Client: The target is a bacterial phosphoesterase: MCQCANEEKFADGAQPISILAHYHISILISFPNIITFVLINKGKMTKVGLLSDTHGYWDEKYLQYFESCDEIWHAGDIGSLEVAQKLAVFRPFRAVYGNVDGQEIRQLYPQILRFTVDGAEVLMKHIGGYPGNYDPSVKGSILVRPPKLFISGHSHILKVKYDKTLDVLHINPGAAGIQGFHKVRTMVRFAVDGGTFKDLEVIELADR

The starting antibody Fv, numbered sequentially along each chain, is: VH: QVQLQESGPGLVKPSQTLSLTCSFSGFSLSFSEMDAGWIRQPSGKGLEWLAYINGVDETAYNPSLKSRLTISKDTSKNQVSLKITSVTAADTAVYFCARVDNDPPEYWGQGTLVTVSS VL: DIQMTQSTSSLSASVGDRVTITCRASQRIYNTVAWYQQKPGKAVKLLIYYGSNLASGVPSRFSGSGSGTDYTLTISSLQQEDFATYFCQQWLFDTATFGQGTKLEIK

Co-folded model of the target and the binder:
């Protein structure tokens, strides 16, 4: 039985997210929502900034919120070389291409990426679905060899879900860009430590 | 191949509610990652988008018409529906449904003419 | 509300001509522009999306370009079947708007 799988609507930057009890989550709440300091595990954790669906829109806040991150991951629909180059110059950068990315992006990044960071295997694909409704293009791969973390984008909808059957954490960071009908721009950051995920924070970007 | 078919009343009297249905075929079992929407074209005039609905039933509406529009989806029937309340002669148009794999509508139906006349 | 303006409502050309159709947005739209072809009695056809991406099955004589507020559709060598009405569309936010259309007629 899931102990505390809550999905809450976000406002004004970071909001508390309660997910499954075996994940340790720390929340950063920005002004005016009074900053809450939480215990952060120090050490040789890998800190990750994750965004998706920038659609060619550059926002200096991407770098501001990812300043503490060791790596940046982009789940596709980058939209321009400028966005990719600015992120890659700033930090080690991993990305997949999405459906709106042209040939110049597709020549640089794969459609699907499977990799390991600090003992956790990650699978990232732009059109990938979510637990209970994996996209046919990745469902077989996930079932045969479940990753610890499955990342998708495309829907522009922030989603954090745990697949209890397969022991897979799923993250869609939502859309960081301004294109589309999403009401809120988001991205996430988290830490990977010893094959587990910690300190997940949802970042709500200001409206444009 | 993806196929879209609009179905509508043809003739509607002023002040009534116009109901349209779009049936989809030729796509996979999953409807959850697909956007669908409605566009109309009055005779001899340009195209006007009306409404969109995404795979998790979030909606967007043309702001000038929002108070009169309702879009909904029935995944068990592979259908998307549009209602327009309190119609007038200005609502006479060819109505298209469309499916997108991303934001721009790639697949359009053939359109169905709706005439608002007493 | 972002307005899309196609300043030319009708354009005459001959088979083999190079044709350019322009569209101007009322604000910056970051290449979130699509181009459509409409013929009487036929389904509307997507030609170009996100400024310059060619849609599936569209002949390579069609191309899109532009940035900021100014976008163009180009047909490099006009064919008989290209006589139609062409629309631009922006999709930057949760509202989409179309240009008024440009009818391409045989000279």
């Amino acid at each position: 039985m899931c102990q505390c799988a809550n999905e809450e609507k976000f406002a004004d930057g970071a909001q508390p997210i309660s997910i499954l009890a075996h994940y340790h989550i720390s929340i950063l709440i920005s002004f005016p929502n009074i900053i809450t300091f939480v215990l952060i595990n120090k050490g040789k954790m890998t800190k990750v900034g994750l965004l998706s669906d920038t659609h060619g829109y550059w926002d200096e806040k991407y770098l501001q919120y990812f300043e503490s991150c060791d790596e940046i991951w982009h789940a596709g629909d980058i939209g321009s070389l400028e966005v990719a180059q600015k992120l890659a110059v700033f930090r080690p950068f991993r990305a997949v291409y999405g459906n709106v990315d042209g040939q110049e992006i597709r020549q640089l990044y794969p459609q699907i990426l499977r990799f390991t960071v600090d003992g956790a295997e990650v699978l990232m694909k732009h059109i990938g679905g979510y637990p209970g409704n994996y996209d046919p293009s990745v469902k077989g791969s996930i079932l045969v060899r479940p990753p610890k973390l499955f990342i998708s984008g495309h829907s522009h909808i922030l989603k954090v879900k745990y697949d209890k059957t397969l022991d897979v954490l799923h993250i869609n960071p939502g859309a960081a860009g301004i294109q589309g009908f999403h009401k809120v721009r988001t991205m996430v950051r988290f830490a990977v430590d010893g094959g587990t995920f910690k300190d997940l924070e949802v970042i709500e970007l200001a409206d444009r | 191949q993806v196929q879209l078919q609009e179905s509508g009343p043809g003739l509607v009297k002023p002040s009534q509610t116009l109901s349209l249905t779009c049936s989809f075929s030729g796509f996979s079992l999953s409807f959850s990652e697909m956007d669908a929407g409605w566009i109309r074209q009055p005779s001899g005039k340009g195209l006007e988008w009306l409404a969109y609905i995404n795979g998790v039933d979030e909606t967007a509406y043309n702001p000038s018409l929002k108070s009169r529009l309702t879009i909904s989806k029935d995944t068990s029937k592979n259908q998307v529906s549009l209602k327009i309340t309190s119609v007038t002669a200005a609502d006479t148009a060819v109505y298209f449904c469309a499916r997108v794999d991303n934001d721009p509508p790639e697949y359009w139906g053939q359109g169905t003419l709706v005439t608002v006349s007493s | 509300d972002i307005q899309m303006t196609q300043s030319t409502s009708s354009l005459s050309a001959s088979v083999g001509d190079r044709v350019t159709i322009t569209c101007r947005a009322s604000q910056r739209i970051y290449n979130t522009v699509a181009w459509y072809q409409q013929k009487p009695g036929k389904a509307v056809k997507l030609l170009i999306y996100y400024g310059s991406n060619l849609a599936s099955g569209v002949p390579s004589r069609f191309s899109g370009s532009g940035s900021g507020t100014d976008y163009t559709l180009t047909i490099s060598s006009l064919q008989q079947e290209d006589f139609a009405t062409y629309f631009c569309q922006q999709w930057l936010f949760d509202t989409a708007t179309f240009g008024q259309g440009t009818k391409l007629e045989i000279k």

Consultant: Every structure and effect discussed here comes from computational prediction, not measurement.

Client: How would you describe the impact of heavy-chain E33A+N102S with light-chain L92G+D94S on binding?

Consultant: The starting design has no reliable pose, so its contacts are unknown. The predicted impact is negative. These smaller side chains leave the pose just as unresolved.

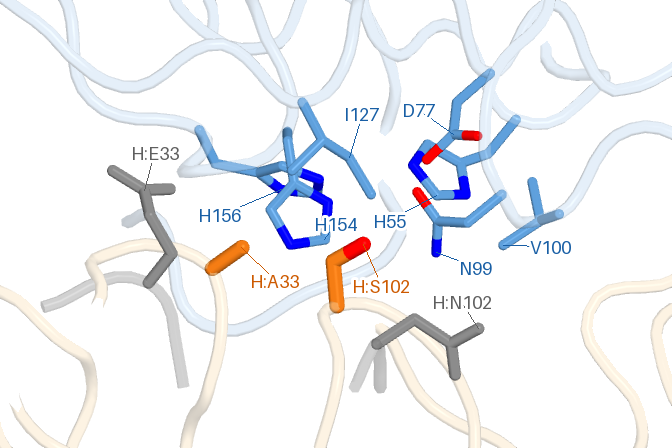
Heavy-chain E33A+N102S near target N99 and H154, with old side chains gray, new ones orange and target residues blue. Only one of the repeated predictions is pictured each time, with dashes for its possible hydrogen bonds; the text goes by what most predictions agree on, which may be fewer bonds.

Client: Does heavy-chain E33Q+D103H improve, impair or maintain binding?

Consultant: It likely impairs predicted binding. Removing these two negative charges yields no dependable pose to interpret.

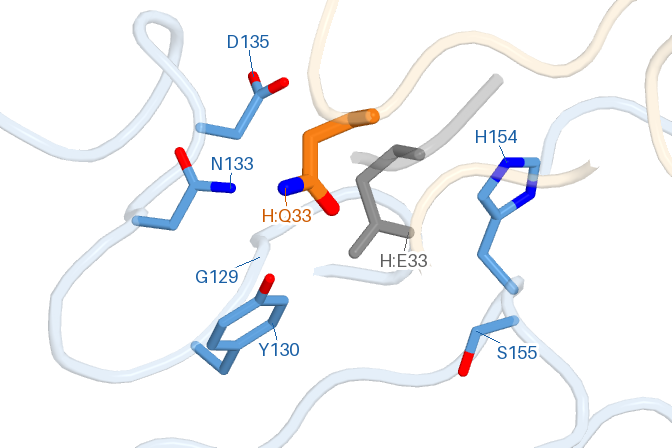
Heavy-chain E33Q with target Y130 and N133.

Client: Is heavy-chain E58D+N102D+D103S with light-chain T32S an improvement or a regression?

Consultant: A predicted regression from the start. Placement remains uncertain, so contacts cannot explain it.

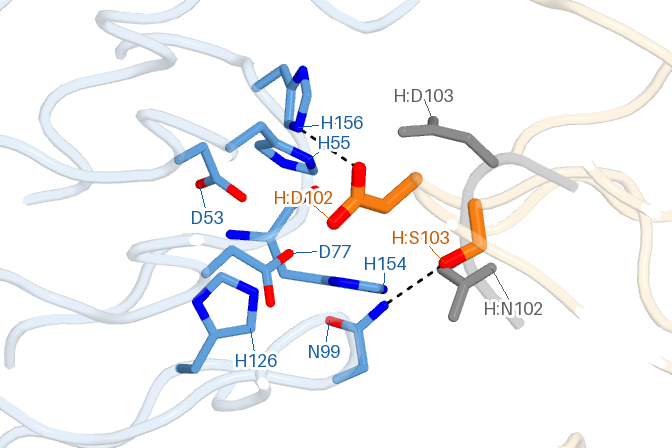
Heavy-chain N102D+D103S with target D77, N99 and H154.

Client: What impact does light-chain Y30P+D94I have?

Consultant: Negative, the prediction suggests. Proline restricts one loop and isoleucine removes a charge from another, but no clear pose emerges.

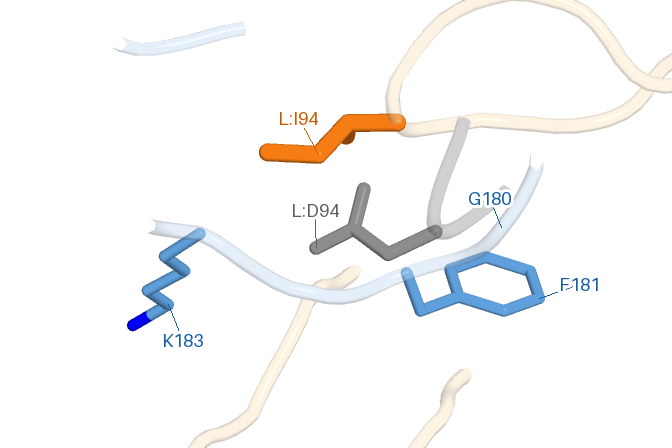
Light-chain D94I with target F181 and K183.

Client: Estimate what heavy-chain S30L+E58V does to binding.

Consultant: It is expected to impair it. The added hydrophobic groups find no definite site, and the start remains the current lead.

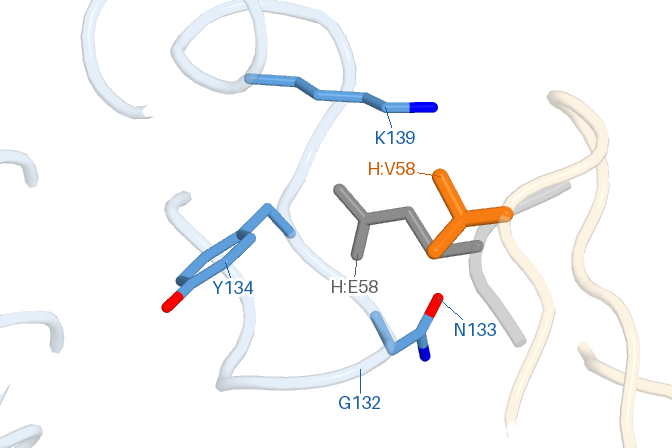
Heavy-chain E58V near target N133 and K139, with the old binder laid onto the new pose.

Client: Is heavy-chain D103S with light-chain F93Y a step forward or back?

Consultant: A predicted step forward, and this mutant becomes the current lead. A pose now emerges: light-chain Y93 rests against target I178 and forms a backbone-to-backbone hydrogen bond with target G180. Heavy-chain S103 only grazes target N99 and V100. A small, neutral residue may fit better there, though neither substitution is tested alone.

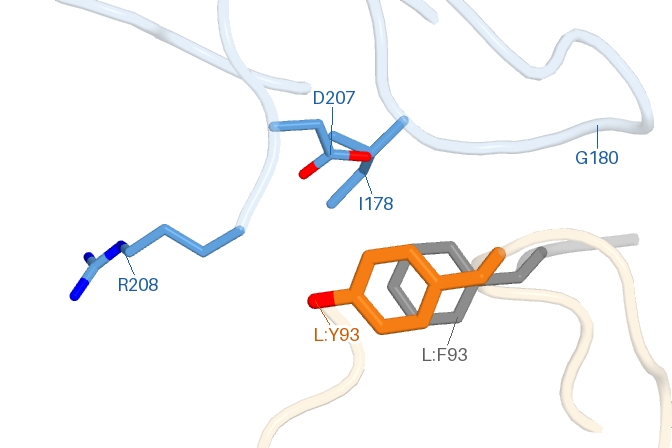
Light-chain F93Y with target I178 and G180.

Client: How does heavy-chain S30G+D101Y with light-chain Y49E+L92E affect binding?

Consultant: Heavy-chain S30 brushes target N133, and heavy-chain D101 hydrogen-bonds to target H154. Light-chain Y49 and L92 lie against target V100 and I178, respectively. The predicted effect is strongly negative, and the pose becomes unreliable. Placing two carboxylates against hydrophobic side chains is one plausible cause.

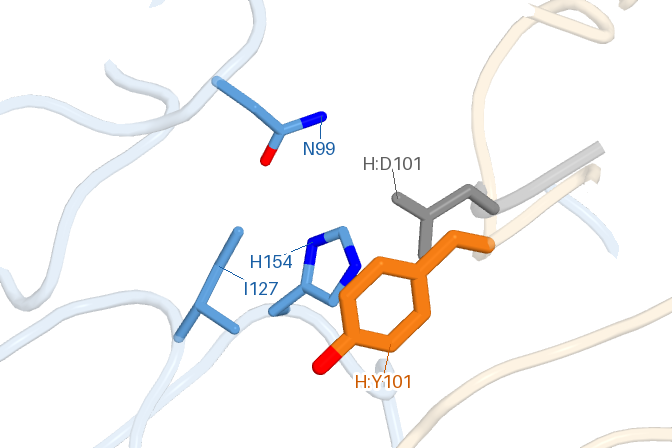
Heavy-chain D101Y with target N99 and H154.

Client: Would heavy-chain N102H with light-chain N53D help or hurt?

Consultant: Both asparagines hydrogen-bond to the target's backbone, the heavy-chain one at H154 and S155, the light-chain one at V100. The mutant is predicted to hurt binding greatly, leaving no trustworthy pose. Histidine may be too bulky, and aspartate lacks asparagine's side-chain hydrogen-bond donor.

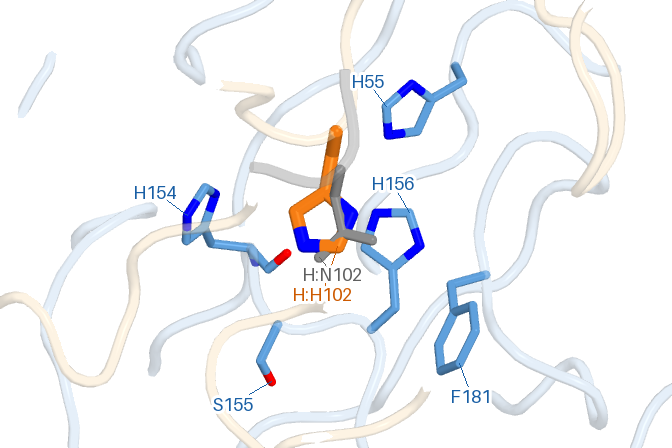
Heavy-chain N102H with target H154, S155 and H156.

Client: Is heavy-chain Y52I+S103R better or worse than the current lead?

Consultant: Heavy-chain Y52 leans on target F181, while heavy-chain S103 skims target N99 and V100. The mutant is computed to be worse, with uncertain placement. It may miss the aromatic ring or lack room for arginine.

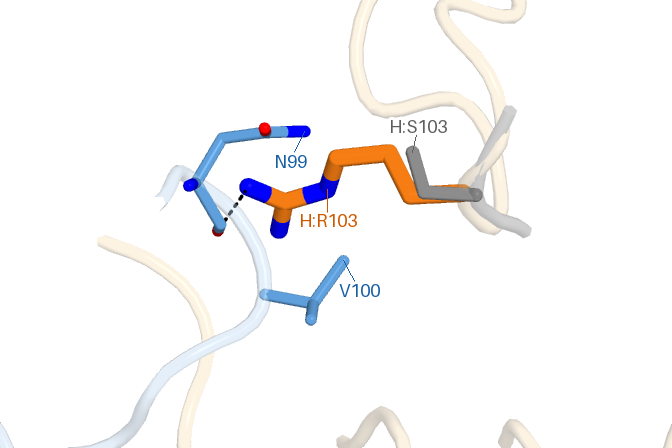
Heavy-chain S103R with target N99 and V100.

Client: How would you describe the effect of heavy-chain N102D with light-chain D94G?

Consultant: Heavy-chain N102 has its bonds to the target backbone and touches target H156. Light-chain D94 contacts target F181 and forms a salt bridge with target K183. The expected effect is negative, with no settled pose. Glycine cannot keep the salt bridge and may loosen the loop, but either substitution could contribute.

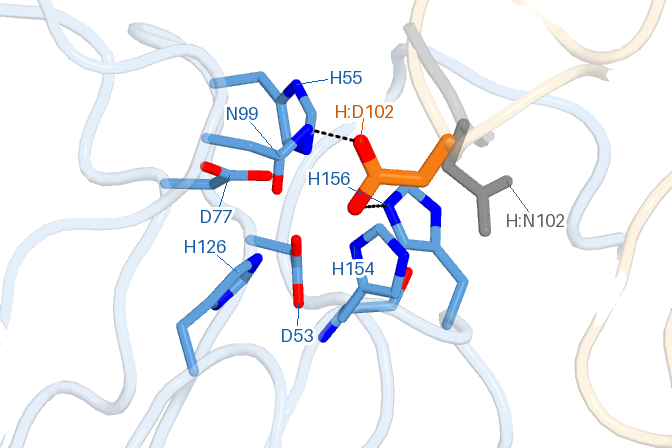
Heavy-chain N102D with target D77, H154 and H156.

Client: What is your estimate for heavy-chain S30T+V100M+D101H with light-chain Y50T?

Consultant: The three heavy-chain residues meet target N133 (faintly), F181 and H154, in that order. Light-chain Y50 hydrogen-bonds to target H55 and Q179 and covers target V100. Predicted binding is impaired.

Heavy-chain T30 bonds to target N133, and heavy-chain H101 to target N99 and H154. However, heavy-chain M100 has no stable contact, light-chain T50 scarcely reaches the target, and light-chain W91 loses its packing against target Q179 and G180. The lost packing seems to outweigh the new hydrogen bonds.

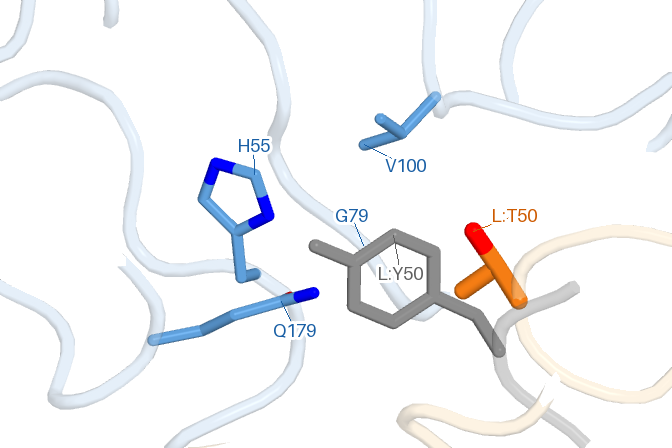
Light-chain Y50T with target H55, V100 and Q179.

Client: Is light-chain Y49W+Y50H an improvement or a regression?

Consultant: Both tyrosines touch target V100, and the second also bonds to target H55 and Q179. A large regression is predicted, without a credible pose. Both replacements are aromatic, so ring size or hydroxyl placement probably matters.

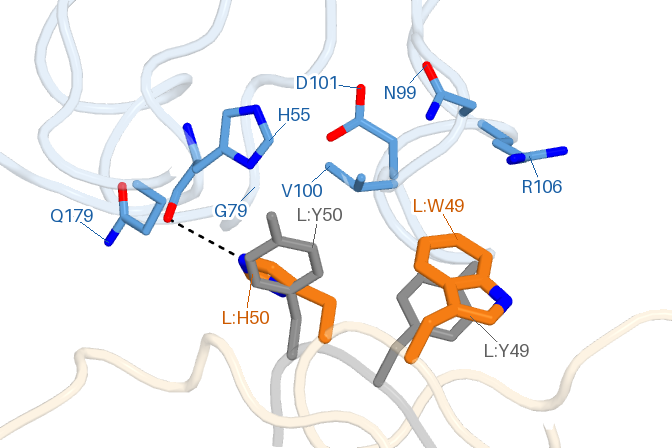
Light-chain Y49W+Y50H with target H55, V100 and Q179.

Client: What is the impact of heavy-chain E33T+V56I?

Consultant: Heavy-chain E33 lightly touches target G129, Y130 and N133, and heavy-chain V56 sits against target I157. The modelled impact is negative. The pose becomes uncertain, which these modest contacts do not readily explain.

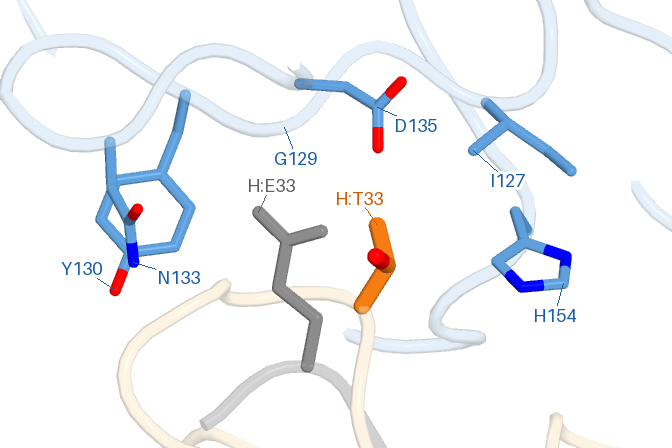
Heavy-chain E33T with target G129, Y130 and N133.

Client: Does heavy-chain N102D+P105F with light-chain T32S+W91L improve, impair or maintain binding?

Consultant: Heavy-chain N102 bonds to the backbone of target H154 and S155, while heavy-chain P105 has no lasting contact. Light-chain T32 touches target Q179, and light-chain W91 spans target Q179 to F181. Predicted binding improves greatly, making this mutant the current lead.

Heavy-chain F105 now presses against target F181. Heavy-chain D102 hydrogen-bonds to target N99 and H154, despite the like charge of target D77 nearby. Light-chain S32 bonds to target Q179, and light-chain L91 pairs backbones with target G180. Light-chain Y49 and Y50 gain bonds to the backbone of target N99 and H55, respectively, though the latter tyrosine loses its earlier bonds.

Better burial of target F181 and a closer polar fit could explain the gain. No single substitution earns the credit, and heavy-chain N102D and light-chain T32S also appear in poorer mutants.

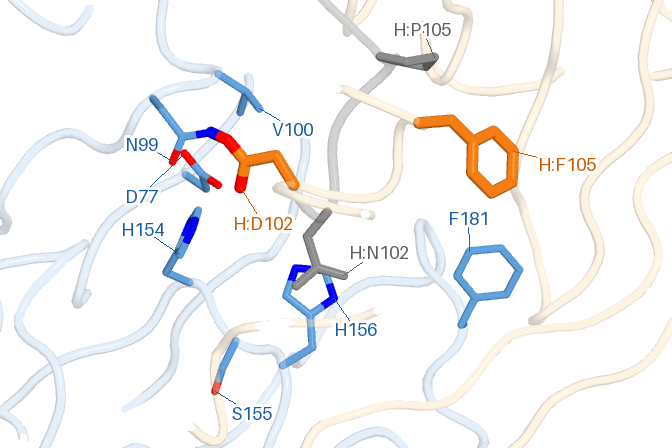
Heavy-chain N102D+P105F with target D77, N99, H154 and F181.

Client: Is heavy-chain D102N with light-chain N53V an advance or a setback?

Consultant: Heavy-chain D102 bonds to target N99 and H154, and light-chain N53 to the backbone of target V100. It is a predicted setback. Heavy-chain N102 bonds to target H156 instead, light-chain V53 offers only packing, and light-chain Y49 loses its bond to target N99. A thinner hydrogen-bond network around target N99 and V100 may be responsible.

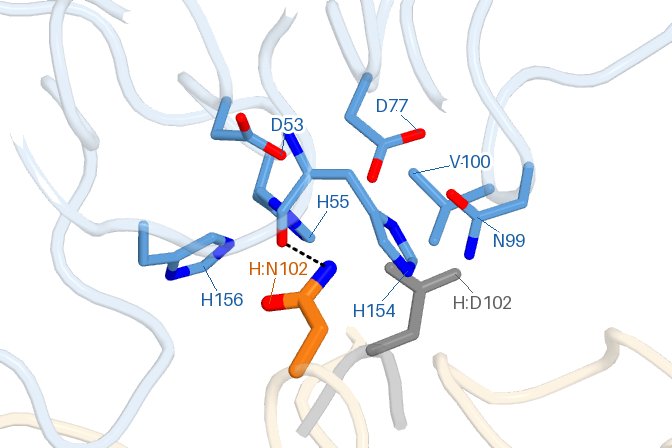
Heavy-chain D102N with target N99, H154 and H156.

Client: How does heavy-chain S30F+Y52L+T59D with light-chain L91E affect binding?

Consultant: Heavy-chain S30 has no consistent contact, and heavy-chain T59 just reaches target K183. Heavy-chain Y52 and light-chain L91 both flank target F181. The computed effect is negative.

Both replacements there still touch target F181, and new hydrogen bonds appear, including light-chain E91 to target Q179. Yet heavy-chain N54 and V100 lose their packing against target I157 and F181, and heavy-chain D101 loses its bond to target H154. Those losses, or a charge beside the hydrophobic ring, may outweigh the gains.

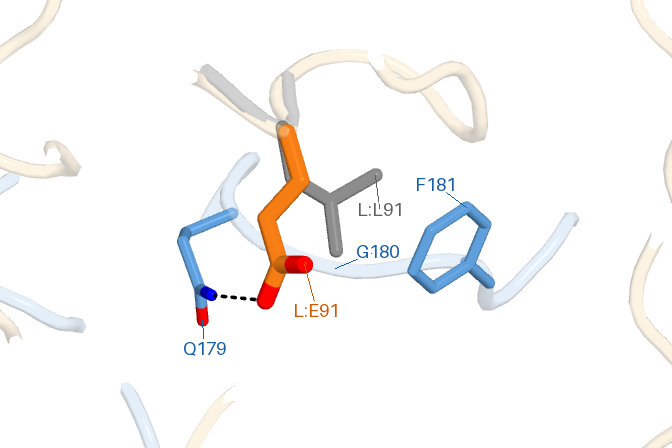
Light-chain L91E with target Q179, G180 and F181.

Client: Estimate whether heavy-chain T59N+D101L with light-chain S32F+Y93R helps or hurts.

Consultant: Heavy-chain T59 grazes target K183, and heavy-chain D101 bonds to target H154. Light-chain S32 bonds to target Q179, and light-chain Y93 lies along target I178. The mutant is expected to hurt binding severely, and its pose is unresolved. Leucine and phenylalanine cannot make those side-chain hydrogen bonds, and arginine may suit the hydrophobic contact poorly.

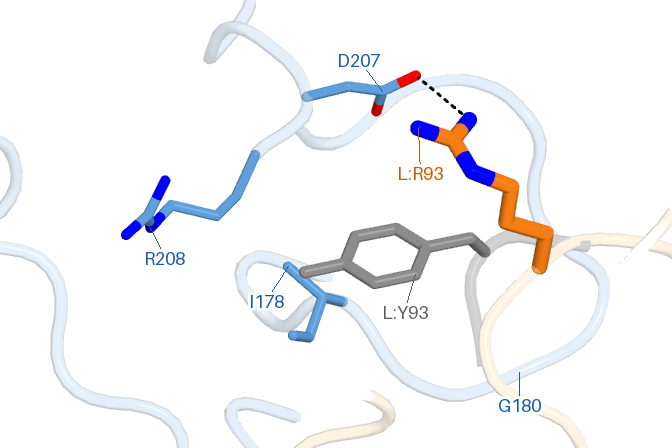
Light-chain Y93R with target I178 and G180.

Client: Which design comes out best overall?

Consultant: The one carrying heavy-chain N102D+D103S+P105F and light-chain T32S+W91L+F93Y. It is predicted to bind far better than the start, with a confidently modelled interface: VH: QVQLQESGPGLVKPSQTLSLTCSFSGFSLSFSEMDAGWIRQPSGKGLEWLAYINGVDETAYNPSLKSRLTISKDTSKNQVSLKITSVTAADTAVYFCARVDDSPFEYWGQGTLVTVSS VL: DIQMTQSTSSLSASVGDRVTITCRASQRIYNSVAWYQQKPGKAVKLLIYYGSNLASGVPSRFSGSGSGTDYTLTISSLQQEDFATYFCQQLLYDTATFGQGTKLEIK

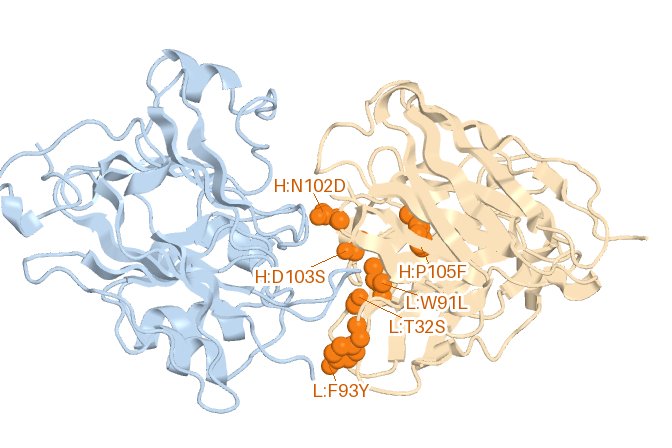
The final complex, with the target pale blue, the binder pale orange and side chains that differ from the start as orange spheres.

Client: What does this target want from a binder?

Consultant: The predictions favor a hydrophobic pocket around target F181, lined by aromatic heavy-chain W49, Y52 and F105, with aliphatic heavy-chain V100 and light-chain L91. Light-chain Y30, L92 and Y93 cover target I178, and acidic light-chain D94 pairs with target K183. Light-chain Y49 and Y50 supply both rings and hydrogen bonds around target H55, N99 and V100.

They also favor short polar side chains: heavy-chain D101 and D102 at target H154, light-chain S32 at target Q179, and light-chain N53 at the backbone of target V100.

They disfavor adding charge at hydrophobic contacts, enlarging those short polar residues, replacing the paired tyrosines, and trading packing for extra hydrogen bonds. Since every mutant combines substitutions, these preferences are inferences that may depend on the neighboring residues.